Design review of an antibody Fv against the serine-protein kinase RsbW

The starting design is an antibody Fv whose heavy chain (HC) and light chain (LC) sit together on a patch of strands and loops of RsbW, a serine-protein kinase from Alphaproteobacteria. All structures and outcomes here are computed predictions, and none comes from an experiment.

Target sequence: MEDTRLDIAATAENLKEIRQFVRNYIDKCGGLDQYKDELVLAIDEACQNVVRHAYKDIKGEIALKLSFKNNEFIVTVEDDGTPAIPEKIKPRNLDDVKPGGLGTFFINQIMDSVSFQLSSPHWTNCLIMKKKIK

Starting design: VH: EVKLVESGGGLVKLGGSLKLSCAASGFTFSSSRFSWVRQTPEKRLELVAAIGTSSSSTYYPDTVKGLFTISRDNAKNTLYLQMSRLKSEDTALYYCTRDATSDDDTENGFYWGQGTSVTVSS VL: DIVLTQSTSSLSASLGDRVTITCRASQDVYNKLSWYQQRPDGTVKLLIYYASKLQSGVPSRFSGSGSGTDYSLTITNLEQEDIATYFCQQKLSFPLFTFGGGTKLEIK

A model of the two together, with the target as the first chain:
């Protein structure tokens, strides 16, 4: 399946457009219907975290990349917000970034792998989420 | 080849208005972030406006907020800066700059145009 | 705002010399620091990104180093074409980037 990318302003108003973008990609992949609602939820929670916490008083952006290859769904969420706390940058789950608690819990329940790293040279924070489709 | 060509600079009276343009080619315009950076007569470089890949993702420092407006036309591959109520401290060389948002690009920092000069006179 | 200080505003050196230009940030910029060359005609180009990575097409006599708050640009085997002003830039967040005051390099 061809990879896809969305760059969009990190606002609460745009979360609906992000969800629709994800649904459209999942529909084009085919064979993901049983995973669709949970994948949309995980991505929506990740993007809500950026909206709430990455950008204080500026109108920042979300760069969302979706890929589905070899029965693996991969999501990359990048932002230019405040860098996450350095001691929590190691590839690991979102619990240590701690913006909402409950949303991070759902991401970890849905996705098989969740890792966080500082991005370069184009973005600051990079969240990578993977799910193997059986 | 990446190109950024600024135009629209010139001499303008205090309180006047001016619109700068930046024509771009050699890269995917719609996936780029842009800014206007000015160099003052004292040779300091400072941001005056930035725009994300979305036209609604704009930023202005307090010195020009409400006075300058950045915009982009993806169909024309053109970036704009509308300046109003110009002051003597707005006299500068204005650069258009481009920043890529994906690893598909070989540019890893800002690409700069040649600049267009703005002089604000009393 | 993150302030970048280039403590040397002007520098004189001979052809073939090695020079080092410094840039100090008011806070950690996590290696999101770049070096730009502004030639006398006003053209600006990227030399170094992510503190130490050489931009494609830039001669290997340019190098960058540093971390945290302290960064340096080193030019070896100075050539006449290296007459320029050198600026550091932090880009921790795209819209909130800032520049150092510049270091003008002259060949004596």
């Amino acid at each position: 399946m061809e990879d896809t990318r969305l760059d969009i302003a990190a606002t609460a108003e745009n979360l609906k457009e992000i969800r629709q973008f994800v649904r459209n990609y999942i529909d084009k992949c085919g064979g993901l219907d049983q995973y669709k609602d949970e994948l949309v939820l995980a991505i929506d929670e990740a993007c809500q975290n950026v909206v709430r916490h990455a950008y204080k008083d500026i109108k920042g952006e979300i760069a969302l990349k979706l890929s589905f290859k070899n029965n693996e769904f991969i999501v990359t969420v990048e932002d230019d917000g405040t860098p996450a706390i350095p001691e929590k940058i190691k590839p690991r789950n979102l619990d240590d970034v701690k913006p909402g608690g409950l949303g991070t819990f759902f991401i970890n329940q849905i996705m098989d792998s969740v890792s966080f790293q500082l991005s370069s040279p184009h973005w600051t924070n990079c969240l990578i989420m993977k799910k193997k489709i059986k | 080849e990446v190109k950024l060509v600024e135009s629209g600079g010139g001499l303008v009276k205090l309180g006047g208005s001016l619109k700068l343009s930046c024509a771009a080619s050699g890269f995917t315009f719609s996936s780029s972030r842009f800014s206007w950076v000015r160099q003052t007569p004292e040779k300091r470089l400072e941001l005056v406006a930035a725009i994300g890949t979305s036209s609604s993702s704009t930023y202005y420092p307090d010195t020009v907020k409400g006075l300058f407006t950045i915009s982009r036309d993806n169909a024309k591959n053109t970036l704009y800066l509308q300046m109003s109520r110009l002051k003597s401290e707005d006299t500068a060389l204005y650069y258009c700059t481009r920043d890529a948002t994906s690893d598909d690009d070989t540019e890893n920092g800002f690409y700069w145009g040649q600049g267009t000069s703005v002089t604000v006179s009393s | 705002d993150i302030v970048l200080t280039q403590s040397t505003s002007s520098l004189s050196a001979s052809l073939g010399d090695r020079v080092t230009i410094t840039c100090r940030a008011s806070q950690d910029v996590y290696n999101k620091l770049s070096w730009y060359q502004q030639r006398p005609d006003g053209t600006v180009k990227l030399l170094i990104y992510y503190a130490s990575k050489l931009q494609s097409g830039v001669p290997s006599r340019f190098s960058g180093s540093g971390s945290g708050t302290d960064y340096s640009l080193t030019i070896t085997n100075l050539e006449q074409e290296d007459i320029a002003t050198y600026f550091c830039q932090q880009k921790l967040s795209f819209p909130l980037f800032t520049f150092g005051g510049g270091t003008k390099l002259e060949i004596k």

Numbering runs sequentially along each chain, with no antibody scheme applied. Binder residues carry HC or LC, and numbered residues without a prefix belong to the target.

HC Arg33 in CDR-H1 forms a salt bridge with Asp80. In CDR-H2, HC Thr53, HC Ser54 and HC Ser57 hydrogen-bond to Glu61, while CDR-H3 meets Arg5, Asp7 and the loop from Pro121 to Trp123. The light chain rests against Ile58, Pro83 and Leu118 and hydrogen-bonds to the target's backbone. Each mutant is compared with the template, the best design so far, which is initially this one.

The mutant HC p.Asn108Asp ranks far worse. The original asparagine in CDR-H3 lies against Pro121, but with aspartate the Fv cannot be placed reliably. The two side chains are nearly the same size, so the new negative charge is the likely cause.

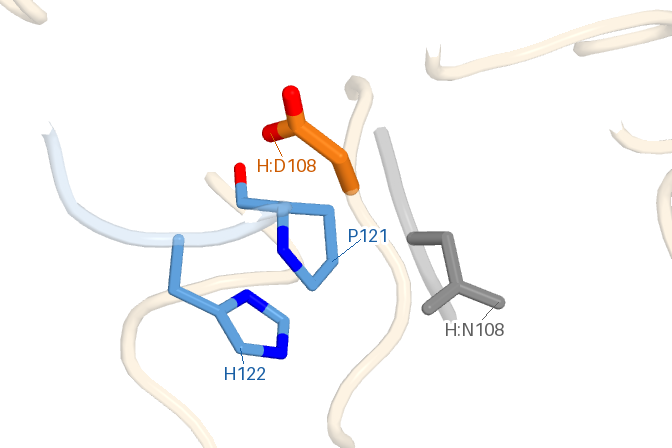
HC p.Asn108Asp is laid onto the template's pose near Pro121 and His122, with the old side chain gray, the new one orange and target residues blue. The close-ups each come from a single predicted structure, whose polar contacts are dashed; a bond that most other predictions lack is treated as absent in the text.

LC p.Tyr30Gln is predicted to impair binding severely. The CDR-L1 tyrosine covers Pro83 and Leu118, and the mutant has no dependable pose. A flexible, polar glutamine is probably a poor substitute for a ring on this nonpolar patch.

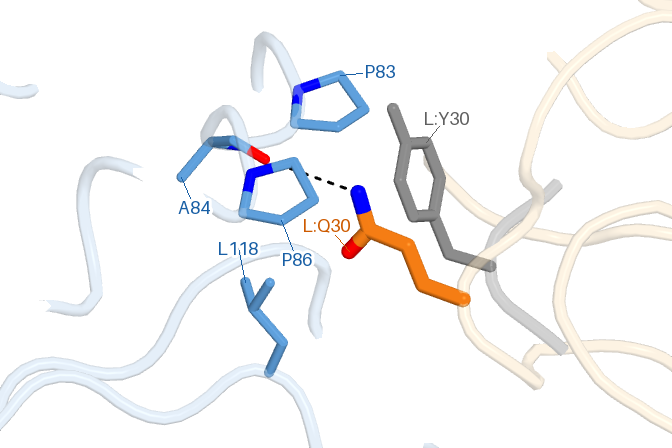
LC p.Tyr30Gln is shown with Pro83, Ala84, Pro86 and Leu118.

With HC p.Thr53Arg, the modelled interaction gets much weaker. Threonine touches Asp7 and hydrogen-bonds to Glu61 through both backbone and side chain. Arginine might seem suited to these acidic neighbours, yet it yields no trustworthy complex, perhaps because it is too long for the site.

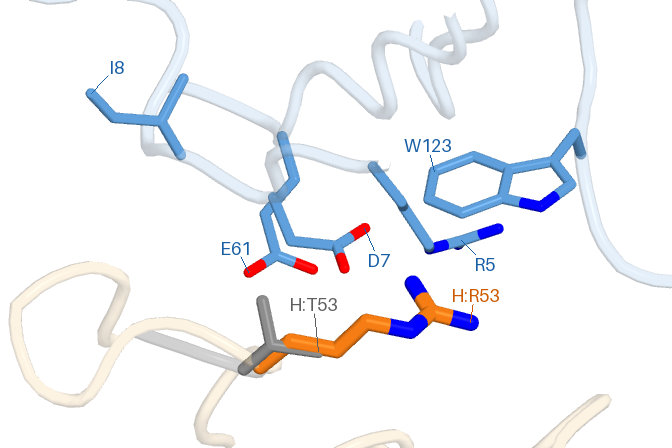
HC p.Thr53Arg is shown among Arg5, Asp7, Glu61 and Trp123.

HC p.Thr101Phe ranks far worse than the template. This CDR-H3 threonine bonds through its backbone to Arg5 and Trp123, leans on Trp123 and offers its hydroxyl to Asp7. The mutant's placement is uncertain. Phenylalanine lacks the hydroxyl, and its bulk may also displace the backbone.

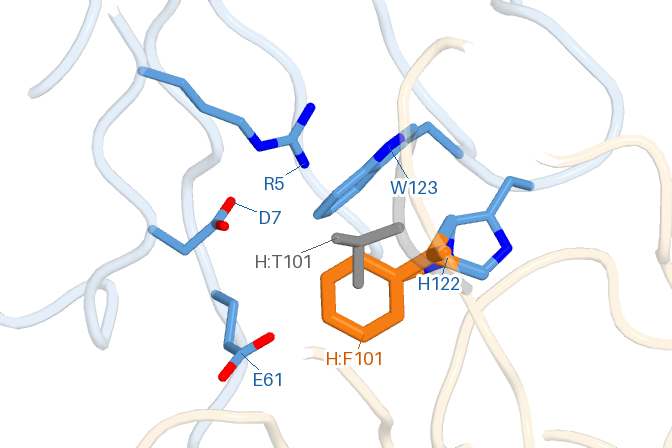
HC p.Thr101Phe appears beside Arg5, Asp7, His122 and Trp123.

HC p.Asp99His is predicted to improve binding, and this mutant becomes the template. Neither residue keeps a steady contact with the target. The gains lie elsewhere: LC Lys32 bonds to the Leu118 backbone, LC Tyr50 meets Ser119, and LC Phe94 settles against Asp80. Replacing the acid may subtly reshape CDR-H3 or the seating of the chains, though any such effect is indirect.

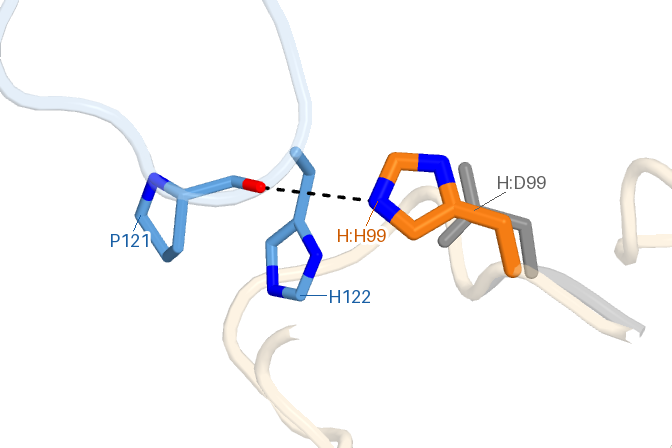
HC p.Asp99His is shown with Pro121 and His122.

The mutant HC p.Ser57Ala ranks worse. Both serine and alanine lie against Glu61, but HC Asn108 loses its contact with Pro121 and LC Phe94 its packing against Asp80. The hydroxyl may help hold CDR-H2 in a shape that supports the wider interface.

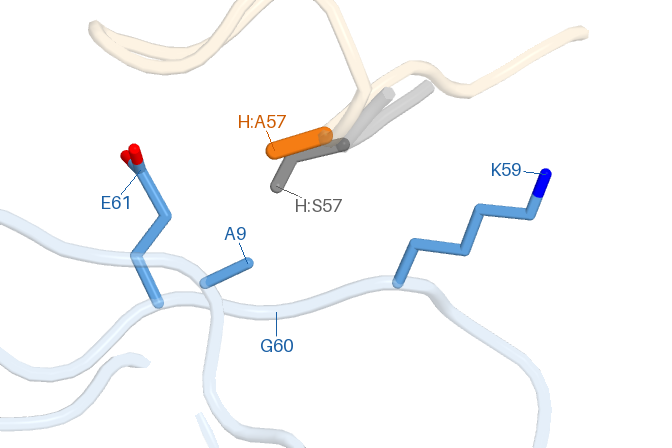
HC p.Ser57Ala appears with Ala9, Lys59, Gly60 and Glu61.

HC p.Gly52His makes the modelled interaction much weaker. Glycine only grazes Glu61, whereas histidine presses against it and hydrogen-bonds to Asp80. In exchange, HC Ser57 leaves Glu61 and HC Ala100 loses its backbone bond to His122. The added ring seems to make its contacts by disturbing those around it.

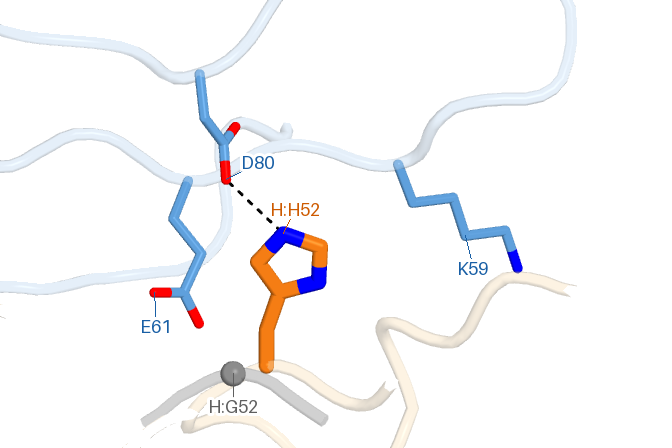
HC p.Gly52His is shown beside Lys59, Glu61 and Asp80.

HC p.Thr53Val ranks better and is carried forward. In the template, threonine makes backbone and side-chain hydrogen bonds to Glu61. Valine keeps the backbone bond, gives up the other and fits against Asp7. The two residues have much the same branched shape, which suggests that a compact fit matters more here than the hydroxyl.

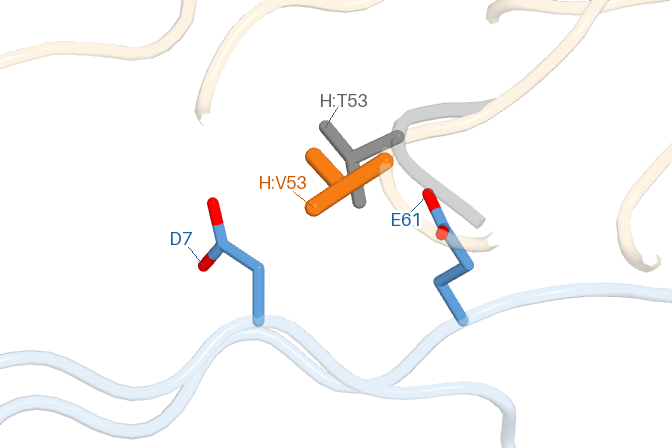
HC p.Thr53Val is shown with Asp7 and Glu61.

HC p.Thr58Phe is predicted to impair binding. Old and new side chains alike only brush Lys59, so the larger ring finds no new surface to cover. The contacts do not explain the decline.

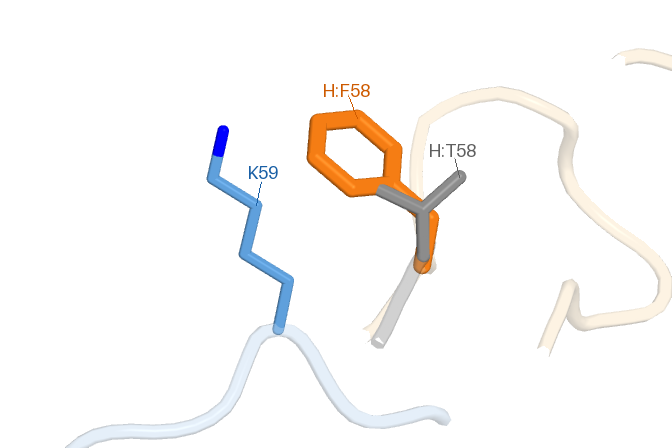
HC p.Thr58Phe appears next to Lys59.

With HC p.Asn108Leu, the modelled interaction gets weaker. In this template the asparagine has only glancing contact with Pro121 and His122, and leucine skims His122 alone. A hydrophobic side chain probably finds too little to bury itself against at this edge.

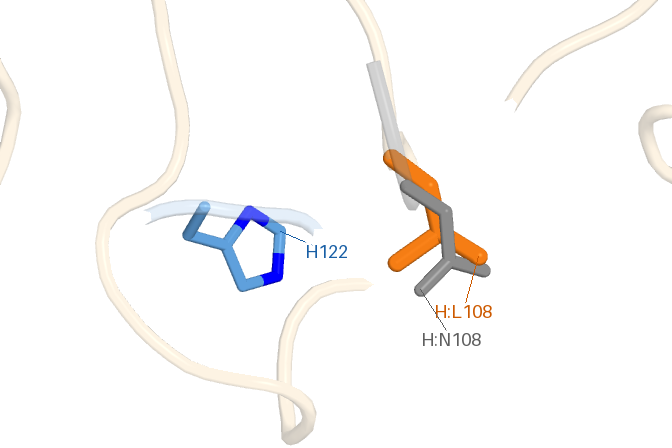
HC p.Asn108Leu is shown near His122.

With LC p.Ser93Gln, the modelled interaction gets stronger, and the mutation joins the template. Glutamine preserves the hydrogen bond that this CDR-L3 serine makes to the Asp80 backbone and also lies along Gly81. Its extra length plausibly adds packing without sacrificing the polar contact.

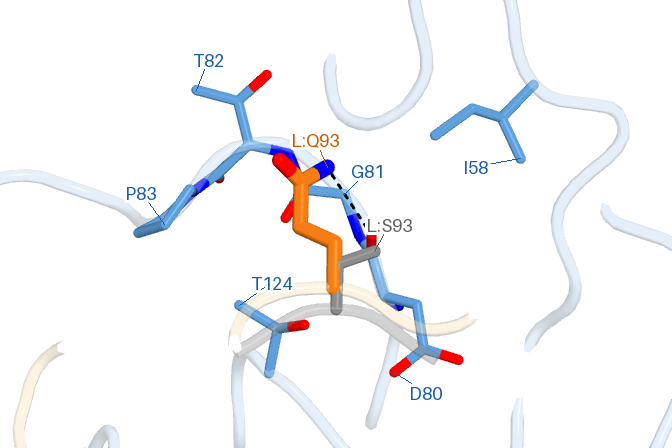
LC p.Ser93Gln is shown with Ile58, Thr124 and the stretch from Asp80 to Pro83.

HC p.Arg33His ranks far worse. Arginine pairs with Asp80, hydrogen-bonds to the His122 backbone and rests on Trp123, tying two target loops together. With histidine, no reliable arrangement emerges. Shorter and mostly uncharged, it presumably cannot span the same partners.

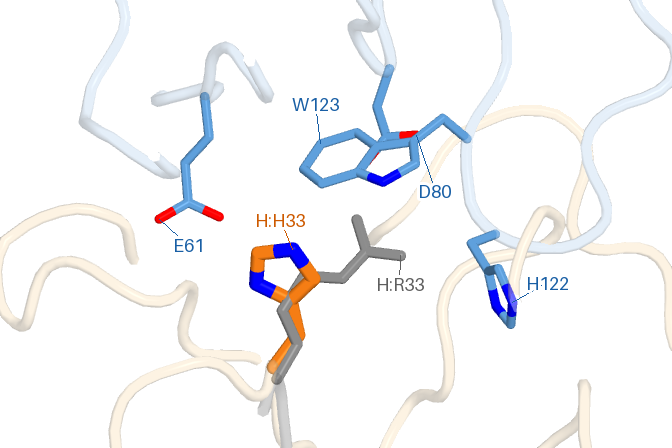
HC p.Arg33His is laid onto the template's pose among Glu61, Asp80, His122 and Trp123.

LC p.Tyr30Asn is predicted to impair binding. Asparagine trades the tyrosine's packing against Pro83 and Leu118 for a hydrogen bond to the Leu118 backbone, and LC Tyr49 comes away from Pro121. As with glutamine, a polar amide appears unable to replace the ring's broad surface.

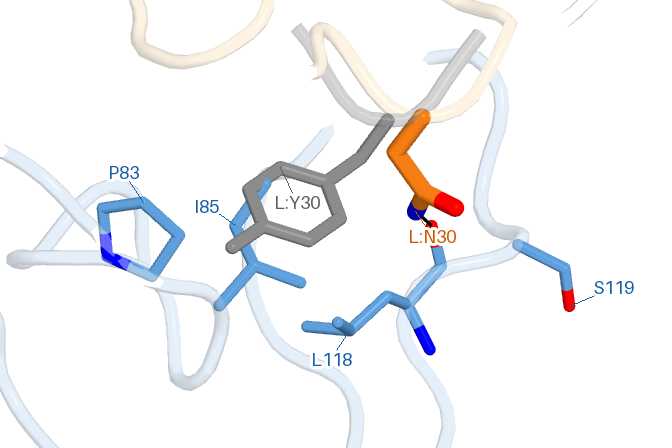
LC p.Tyr30Asn appears with Pro83, Ile85, Leu118 and Ser119.

HC p.Val53Arg leaves the modelled interaction far weaker. Arginine retains valine's contacts with Asp7 and Glu61 and adds a salt bridge to Asp7, but it also brings its positive charge close to Arg5. Elsewhere, HC Tyr59 gains contact with Ile58 while LC Tyr49 loses Pro121. Bulk, possibly compounded by repulsion, seems to outweigh the new ion pair.

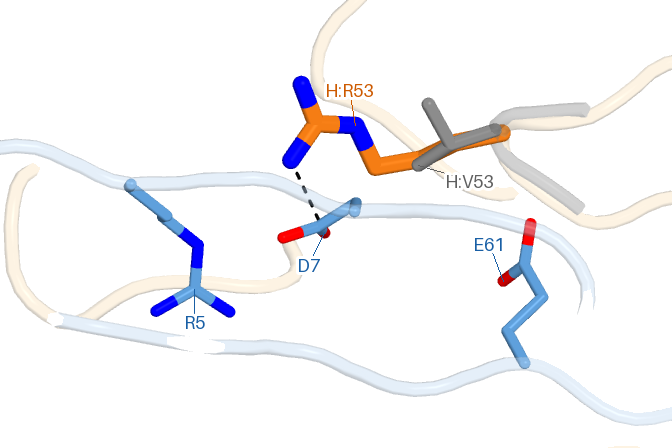
HC p.Val53Arg is shown with Arg5, Asp7 and Glu61.

The mutant HC p.Val53Lys ranks far worse. Lysine also keeps valine's contacts and forms a salt bridge with Asp7. HC Asp103 gains a hydrogen bond to His122, but HC Thr101 loses its own to Asp7, so lysine may be competing for that partner. Together with the arginine mutants, this suggests that long, positive side chains do not suit the site.

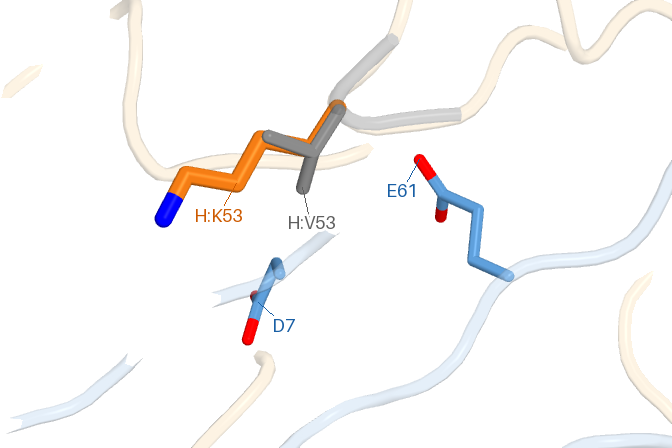
HC p.Val53Lys appears beside Asp7 and Glu61.

HC p.Arg33Glu is predicted to impair binding greatly. Where arginine links Asp80, His122 and Trp123, glutamate leaves the Fv without a credible placement. Reversing the charge removes the basis of the salt bridge and would probably repel Asp80.

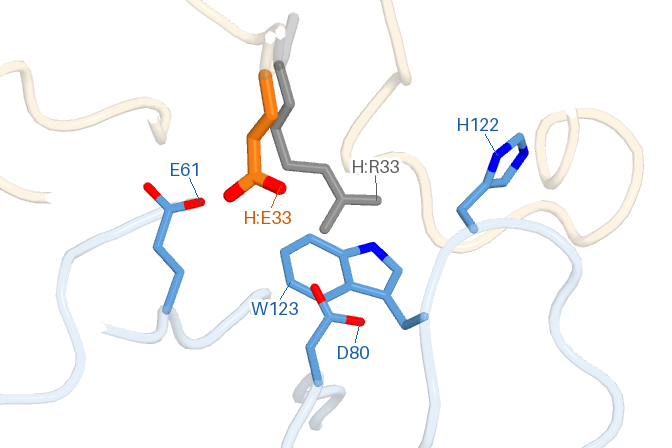
HC p.Arg33Glu is laid onto the template's pose with Glu61, Asp80, His122 and Trp123.

HC p.Asn108Gly ranks about the same, and the template stays as it is. Asparagine's faint contacts with Pro121 and His122 disappear, LC Tyr50 gains a hydrogen bond to the Ser119 backbone, and LC Tyr49 loses Pro121. The side chain appears dispensable, so aspartate and leucine probably suffer from what they introduce.

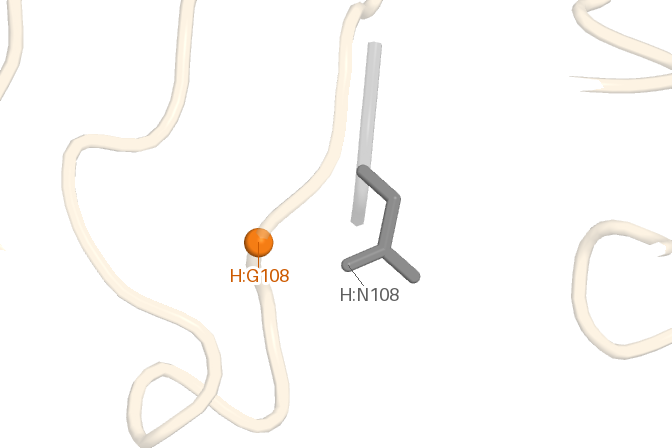
HC p.Asn108Gly is shown with the template laid onto the mutant's pose and no target residue near enough to draw.

The best design overall is HC p.Thr53Val + HC p.Asp99His + LC p.Ser93Gln. It ranks far better than the starting design, and its interface is predicted with confidence.

Final design: VH: EVKLVESGGGLVKLGGSLKLSCAASGFTFSSSRFSWVRQTPEKRLELVAAIGVSSSSTYYPDTVKGLFTISRDNAKNTLYLQMSRLKSEDTALYYCTRHATSDDDTENGFYWGQGTSVTVSS VL: DIVLTQSTSSLSASLGDRVTITCRASQDVYNKLSWYQQRPDGTVKLLIYYASKLQSGVPSRFSGSGSGTDYSLTITNLEQEDIATYFCQQKLQFPLFTFGGGTKLEIK

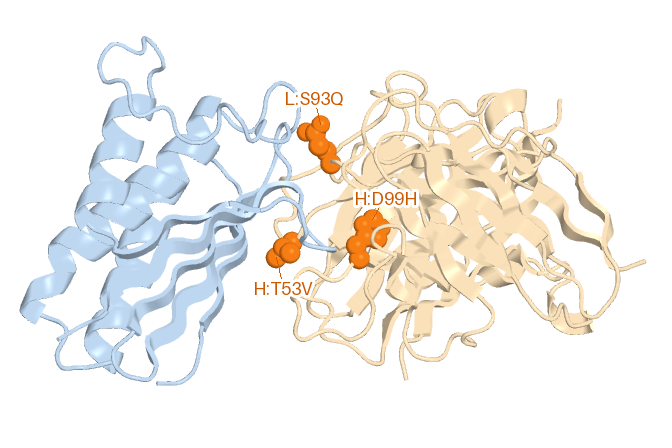
The whole final complex is shown with the target pale blue, the binder pale orange and the side chains that differ from the start as orange spheres.

On this target, the predictions favor a long, positive arginine at HC 33 to join Asp80 to His122 and Trp123, a small, hydroxyl-bearing threonine at HC 101 beside Asp7, and an aromatic ring at LC 30 over Pro83 and Leu118. They prefer compact valine at HC 53 and glutamine at LC 93, which can both bond to the Asp80 backbone and reach Gly81. Histidine is favored over aspartate at HC 99, despite having no steady contact. LC Lys32 bonds to the backbone of the loop around Ser120, and LC Pro95 and LC Leu96 cover Ile58, though no mutant tests these positions.

The predictions also favor keeping CDR-H2 small, with glycine at HC 52, serine at HC 57 and threonine at HC 58. They disfavor histidine or glutamate at HC 33, arginine or lysine at HC 53, phenylalanine at HC 101, polar amides at LC 30, and aspartate or leucine at HC 108, where glycine is tolerated. A new salt bridge or hydrogen bond is not enough to improve predicted binding here when it comes at the expense of the surrounding fit.